Substitutions in a minibinder against a Uma2 family endonuclease

The target was a Uma2 family endonuclease from a Myxococcales bacterium, possibly a single domain of the full protein.

Target sequence: MPAEVAVHRLTSAQVLQMVETGGLDEDARIELLDGVLCDMSPQGPSHASITVALRVALNASFGAGFHVRDHSPIDAGPHSMPEPDLAVVRGTPRDYLTRYPAGPDIALVVEVSVTAQAYDRAKVGIYARAGVPEVWQLDVPARTLRVHTEPDTEAGEYGSIRVLRDDANARAGLAGSGVPIRSVLP

Starting binder, a helical minibinder of 63 residues: MKEIIEFLEKVADEVKKVSPTLYKELIFALEKAKKHPENSENFLVYLTIAIQLYNIYLKRKKR

Here is the predicted structure of the unmutated complex.
Amino acid sequence: MPAEVAVHRLTSAQVLQMVETGGLDEDARIELLDGVLCDMSPQGPSHASITVALRVALNASFGAGFHVRDHSPIDAGPHSMPEPDLAVVRGTPRDYLTRYPAGPDIALVVEVSVTAQAYDRAKVGIYARAGVPEVWQLDVPARTLRVHTEPDTEAGEYGSIRVLRDDANARAGLAGSGVPIRSVLP
Amino acid sequence: MKEIIEFLEKVADEVKKVSPTLYKELIFALEKAKKHPENSENFLVYLTIAIQLYNIYLKRKKR
């Protein structure tokens, strides 16, 4: 392949134009990560059930002033439009009729893994560069929650990583009241 | 590049067997690319989209 094509980084605007013109299905399981279209894994029943349980728990934990989005893109800069499993976003859904939430709008991103695959360092780096203050990676087989805080937007990484076991109560910053991790695991 | 477009058009029927949706998206991107001069920004954008859709097909084929 020509080098120019191999390293061309797609922008969110270019991808959205394809969606608007019907060239990409808006329901496609494809996300933009650092200029590259990436396939999202199909959801199985376990992933869906755990994600719903987490959504309910997070709505209760954060309450008024926030809403929880699932499988919806976020604006992670001009070259990234990831679709986290869940995002806790400030305000109401109506506030985002014309734009996706960006880092300053987001309190928490959650990724749920039901397989023993390695966590996706690339997506976590994208969230850090976007200024997302906290990322949770729920590793269902391991029954652990990896909590990333203190984003370094320049380095594209989090300054603090904690691993919580299923007997812990996970609380995102000061905004939420917490989620018993065991309550959302099978 | 014309050679890349010809390759993708040649393998498009294999993409269709795996995903009719991905096939439609691939063909759309290729047709948009062909409407623009080679080495134009839009040509590069649509060709890049087509290549990346093909890469998604390759990963899905292996699942």

The site lay near the target's N-terminus. It ran from the opening loop (Val5, His8, Leu10) through a helix (Gln14, Met18) and the following loop (Gly23, Leu24) to strands carrying Ile30, Leu37 and Asp39. The starting binder laid its third helix across this surface, with its second helix alongside. All structures and outcomes here were computed, so statements about binding are predictions and not measurements. Each mutant was made from the current lead, initially the starting binder, and compared with it.

1. Binder Gln52, in the third helix, was changed to Asn. The glutamine had rested against target Val36 and Leu37 and formed a hydrogen bond with the Leu37 backbone. The Asn52 mutant was predicted to engage the target far more strongly than the starting binder did, and it became the current lead. Asn kept the same partners and the hydrogen bond. Elsewhere, binder Leu53 reached target Leu24, and binder Phe28 left target Thr21. These small changes did not explain so large a gain. Possibly the amide, shorter by one methylene, made its bond with less strain and let the helix seat better.

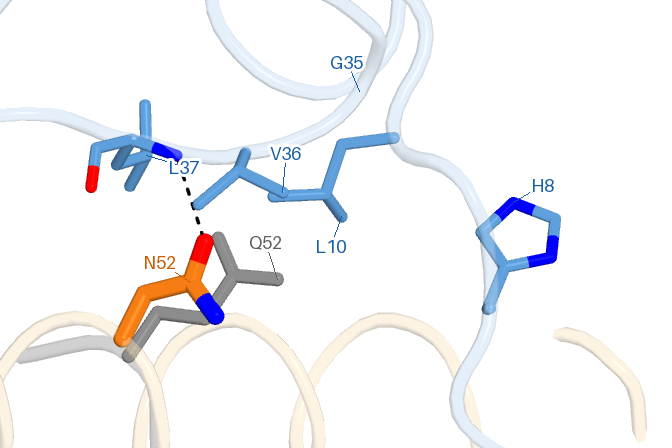
Binder Gln52 to Asn near target Leu10, Val36 and Leu37, with the old side chain gray, the new one orange and target residues blue. Here and below, any dashes link polar atoms that lie close in one sampled model; the text goes by what most predictions agree on, which may be fewer bonds.

2. Binder Glu25, in the second helix, was changed to Met. The glutamate had touched target Leu24 and hydrogen-bonded to the backbone of target Asp25. In the model, this substitution made the binder stickier toward the target, and it was carried forward. Met gave up the hydrogen bond but lay along target Leu24, Asp25 and Ala28. Binder Thr21 also met target Asp25, and binder Arg60 gained a hydrogen bond to the backbone of target Ala28. A flexible, nonpolar chain probably covered this loop better, and it removed a negative charge from beside an aspartate.

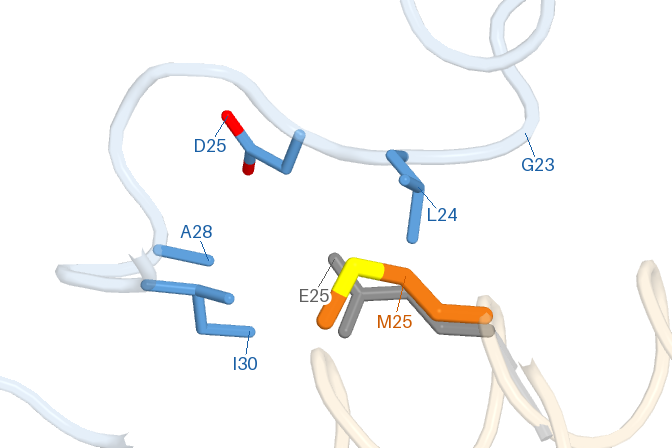
Binder Glu25 to Met, shown with target Leu24, Asp25 and Ala28.

3. Binder Asn52 was changed to Ser. In the current lead, the asparagine sat against target Leu37 and bonded to its backbone. The computed result was a loss in affinity, and Asn52 stayed. Ser still touched Leu37 but made no hydrogen bond to it. Binder Ile56 also lost Leu37, while binder Leu44 picked up target Val7. The hydroxyl was probably too short to reach the backbone, which suggested that shortening this side chain helped only while the bond survived.

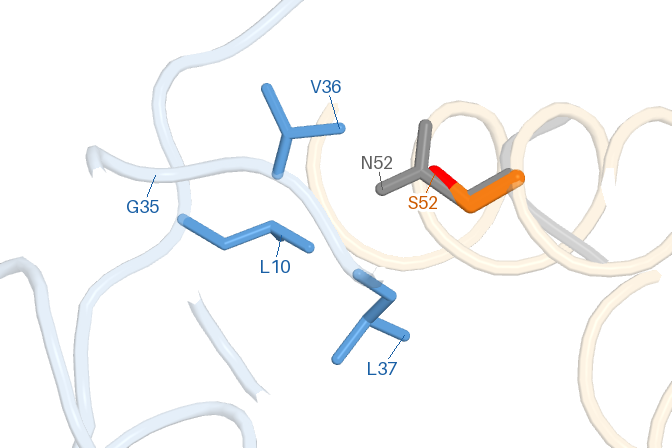
Binder Asn52 to Ser beside target Gly35, Val36 and Leu37.

4. Binder Leu44, a third-helix residue that only grazed target His8, was changed to Ala. The mutant was expected to bind about as tightly as the current lead, and it was not kept. Ala made contact with His8 despite its small size. The rest of the leucine side chain had apparently contributed little at this edge of the interface.

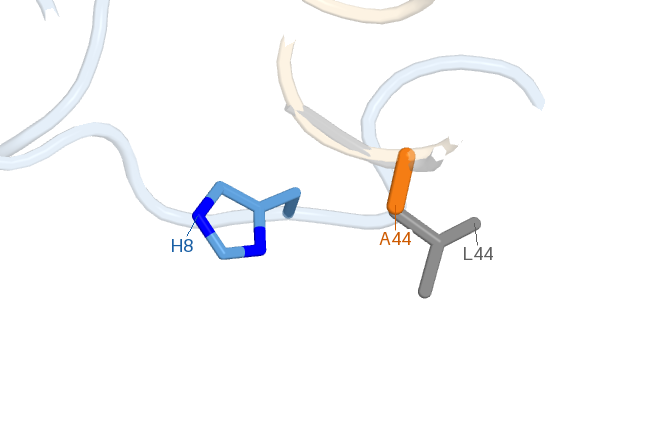
Binder Leu44 to Ala next to target His8.

5. Binder Met1, at the N-terminus and in faint contact with target Ala6, was changed to Gly. Predicted binding was about as strong as before, so the current lead stood. Gly had no lasting contact with the target, although binder Ile51 gained one with target Val5. A loosely held terminal side chain probably had little to lose.

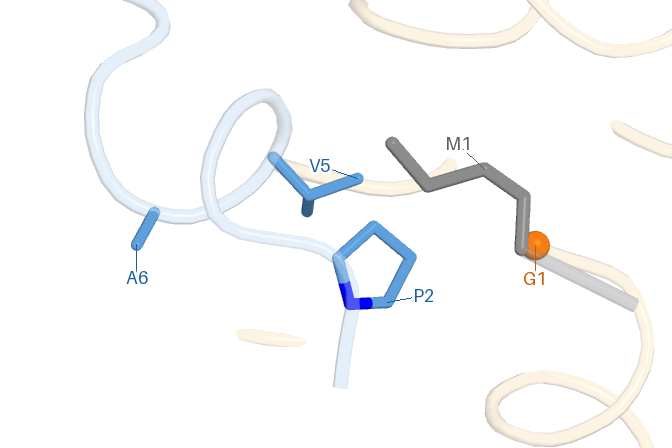
Binder Met1 to Gly, with target Pro2, Val5 and Ala6.

6. Binder Leu53, which leaned from the third helix onto target Leu24, was changed to Ile. The Ile53 mutant was modelled as engaging the target about as strongly as the current lead did, and Leu53 was retained. The isomer, branched closer to the backbone, only brushed Leu24. Since that contact faded at no evident cost, it was probably a minor one.

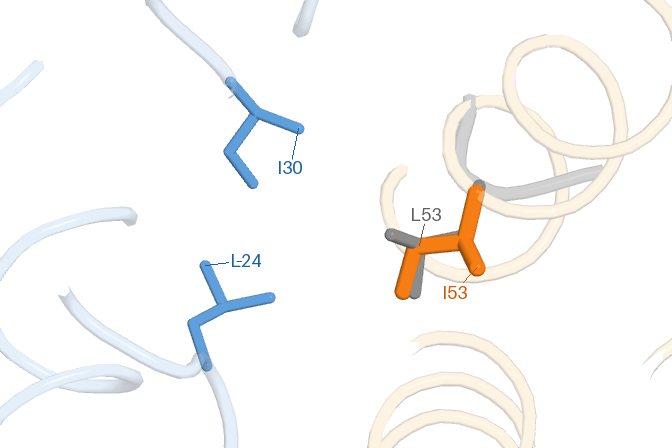
Binder Leu53 to Ile near target Leu24 and Ile30.

7. Binder Thr48, in the third helix, was changed to Tyr. The threonine had nestled against target His8 and Leu10 and hydrogen-bonded to the His8 backbone. The substitution left the binder far less sticky toward the target in the prediction, and it was dropped. Tyr still touched His8 but lost both Leu10 and the hydrogen bond, and binder Phe7 parted from target Met1. The site seemed to need a hydroxyl close to the helix, whereas tyrosine carries its own at the far end of a bulky ring.

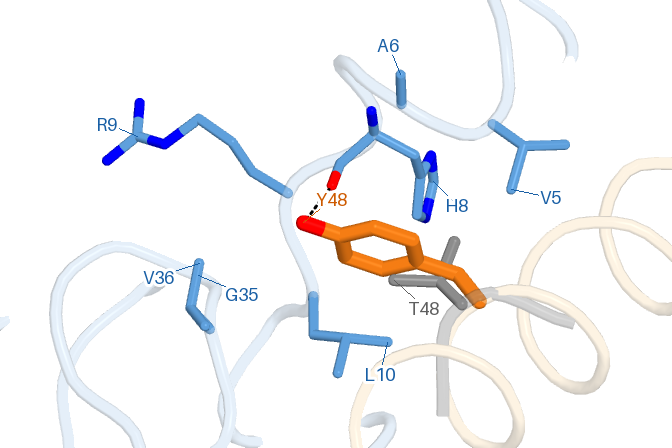
Binder Thr48 to Tyr among target Val5, His8, Arg9 and Leu10.

8. Binder Arg60, late in the third helix, was changed to Met. The arginine had lain against target Asp39, formed a salt bridge with it and bonded to the backbone of target Ala28. The calculation gave a loss in affinity, so Arg60 remained. Met found no stable partner on the target, and binder Arg63 came away from target Pro42. A long side chain alone was evidently not enough, probably because this polar spot called for the charge and hydrogen-bond donors of a guanidinium group.

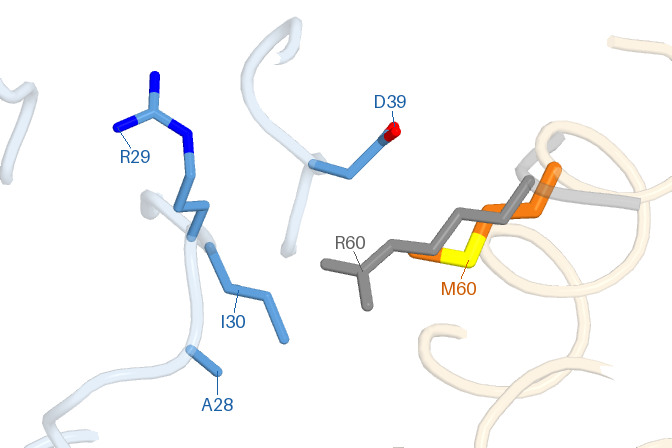
Binder Arg60 to Met, shown with target Ala28, Arg29 and Asp39.

9. Binder Met25, which covered target Leu24, Asp25 and Ala28, was changed to Gln. This mutant was predicted to hold the target more loosely than the current lead, and it was set aside. Gln behaved like the original glutamate, touching Leu24 and bonding to the Asp25 backbone. The contact of binder Thr21 with target Asp25 disappeared, as did the bond from binder Arg60 to target Ala28. Because Gln is neutral, the advantage of Met probably came from nonpolar coverage of the loop more than from removal of a charge.

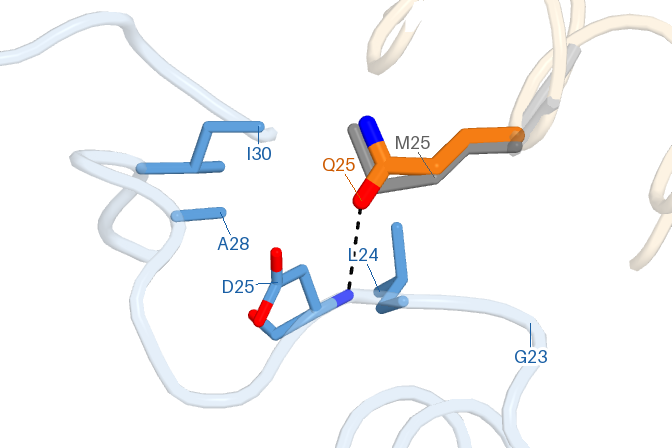
Binder Met25 to Gln alongside target Leu24, Asp25 and Ala28.

10. Two binder substitutions were made together, Lys24 to Arg in the second helix and Ile49 to Val in the third. The lysine had made no consistent target contact, while the isoleucine had sat against target Leu10, Met18 and Leu37. The double mutant was computed to bind more strongly and became the current lead. Arg24 formed a salt bridge with target Asp25, and Val49 kept the same hydrophobic partners. Binder Arg60 added a bond to the backbone of target Arg29, while binder Phe28 lost target Met18 and binder Leu53 lost target Leu24. The new salt bridge, a closer fit around the smaller valine, or both could have been responsible, as neither substitution was tested alone.

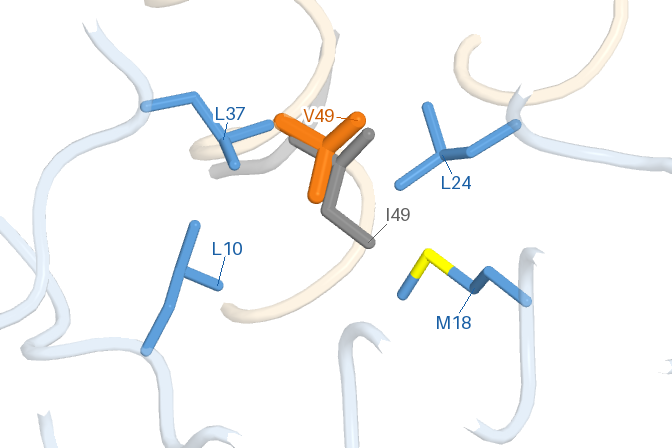
Binder Ile49 to Val among target Leu10, Met18, Leu24 and Leu37.

11. Binder Asn52, still touching target Leu37 and bonded to its backbone, was changed to Phe. The Phe52 mutant was predicted to engage the target far less strongly than the current lead did, and it was discarded. The ring spread over target Ile30, Leu37, Cys38 and Asp39, but the hydrogen bond was gone and the binder shifted on the target. Binder Met25 moved from target Leu24 and Asp25 to Met18, binder Thr21 moved from target Asp25 to Gly22, and binder Glu41 bonded to target Gln14. The ring probably did not fit the original pose, and its wider contact did not make up for the disruption.

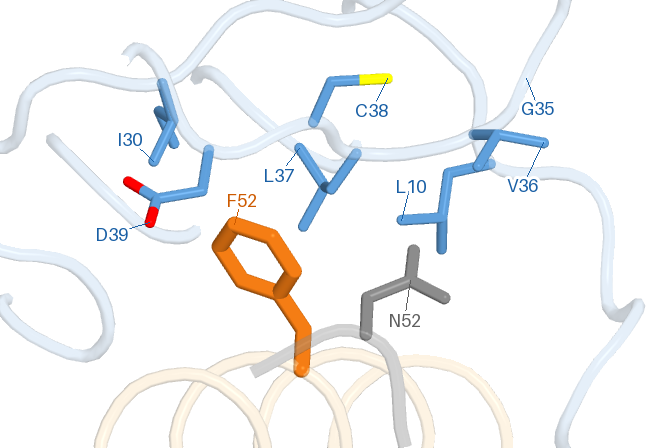
Binder Asn52 to Phe, with target Ile30, Leu37, Cys38 and Asp39.

12. Binder Thr48, with its contacts to target His8 and Leu10 and its bond to the His8 backbone, was changed to Leu. Modelling made this binder far less sticky toward the target, and Thr48 was kept. Leu touched both residues but could not form the hydrogen bond. The binder's N-terminal contacts rearranged, with its Ile4 moving from target Val5 to Pro2, and binder Arg60 lost its bond to target Arg29. Leu and Tyr had both removed the His8 bond, which pointed to its importance, though their greater bulk may also have mattered.

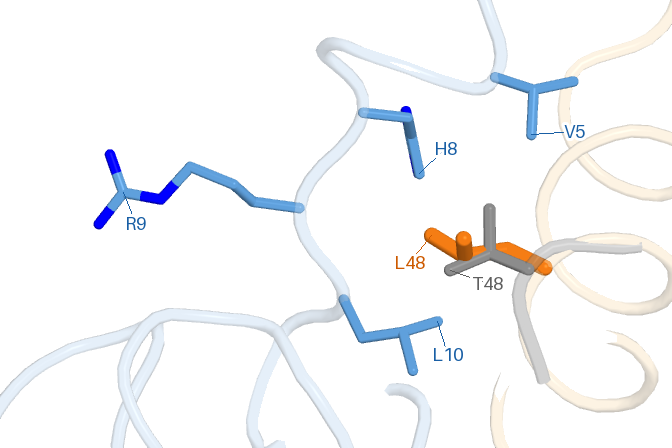
Binder Thr48 to Leu beside target His8, Arg9 and Leu10.

13. Binder Leu22, a second-helix residue in marginal contact with target Ile30, was changed to Arg. The predicted outcome was a loss in affinity, and the current lead was unchanged. Arg22 formed a salt bridge with target Asp39 and bonded to the backbones of target Ala28 and Arg29. Binder Arg60 lost its bonds to those same backbones, and binder Ile56 lost target Leu37. The new arginine appeared to compete with Arg60 for partners that were already satisfied.

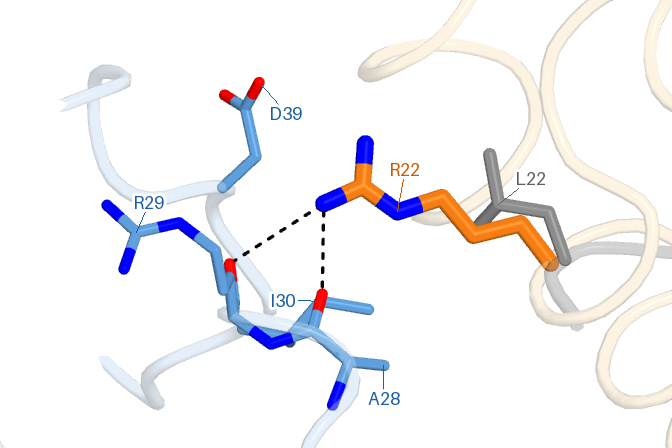
Binder Leu22 to Arg near target Ala28, Arg29, Ile30 and Asp39.

14. Binder Leu22 to Phe was combined with binder Arg63 to Phe. The leucine had just reached target Ile30. The C-terminal arginine had formed a salt bridge with target Asp39, bonded to the backbone of target Met40 and rested on target Pro42. The double mutant was expected to bind more loosely than the current lead and was not carried forward. Phe22 made fuller contact with Ile30, and binder Leu53 regained target Leu24, but Phe63 had no sustained target contact. Loss of the arginine's polar interactions was a plausible cause, although a cost from Phe22 could not be excluded.

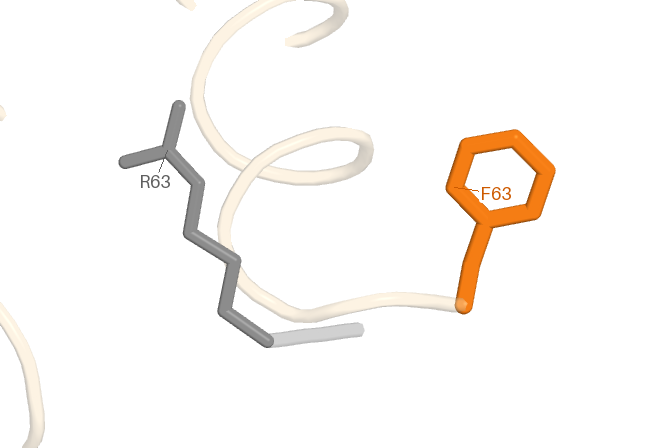
Binder Arg63 to Phe, with the old binder laid onto the new pose and no target residue close enough to be drawn.

15. Binder Met25, lying along target Leu24, Asp25 and Ala28, was changed to Phe. This mutant was computed to bind far more weakly, so Met25 stayed. Phe touched only target Gly23. Binder Thr21 lost target Asp25, and on the third helix binder Thr48 lost its bond to the backbone of target His8. Hydrophobicity alone was evidently insufficient here. The rigid ring probably could not follow the loop as methionine did, and the poor fit may have spread across the interface.

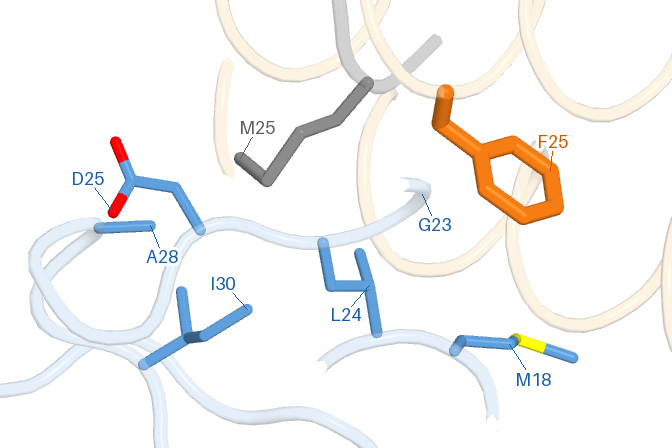
Binder Met25 to Phe, shown with target Gly23, Leu24, Asp25 and Ala28.

16. Binder Met1, which in the current lead rested on target Val5, was changed to Val. The Val1 mutant was predicted to engage the target about as strongly as the current lead did, and it was not adopted. Val only skimmed Val5, while binder Phe28 regained target Met18. Together with the Gly mutant, this suggested that the first side chain mattered little.

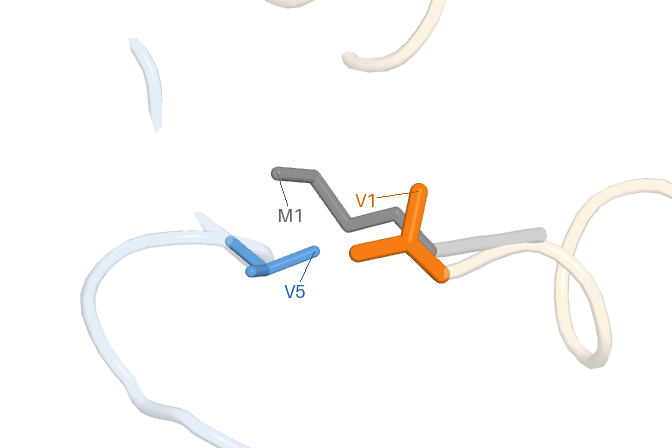
Binder Met1 to Val next to target Val5.

The best design overall was mutant 10, which carried Lys24 to Arg, Glu25 to Met, Ile49 to Val and Gln52 to Asn. It was predicted to bind far better than the starting binder, and its interface was modelled with confidence.

Final binder: MKEIIEFLEKVADEVKKVSPTLYRMLIFALEKAKKHPENSENFLVYLTVAINLYNIYLKRKKR

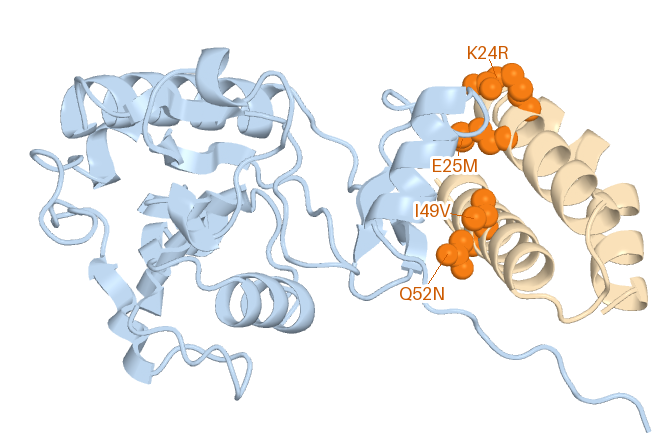
The whole final complex, with the target pale blue, the binder pale orange and the side chains that differ from the start as orange spheres.

Overall, the predictions favored a third helix anchored to the target backbone by compact polar side chains, with binder Thr48 bonding to target His8 and binder Asn52 to target Leu37. Between them, an aliphatic residue at binder position 49 (Val in the best design) met target Leu10, Met18 and Leu37. Binder Val45, Tyr46 and Ile56 extended that surface but were never varied. On the second helix, flexible, nonpolar Met25 was preferred over the target loop from Leu24 to Ala28. Target Asp39 was best served by binder Arg60. Binder Arg63 also paired with it, and binder Arg24 with target Asp25, but both were examined only in double mutants.

The predictions argued against larger side chains at binder position 48, a ring or a too-short side chain at 52, polar or aromatic replacements for Met25, removal of the charge at 60, and a competing arginine at 22. Binder positions 1, 44 and 53 tolerated the substitutions tried. In these models, new contacts were generally a poor trade when they came at the cost of the backbone hydrogen bonds on the third helix.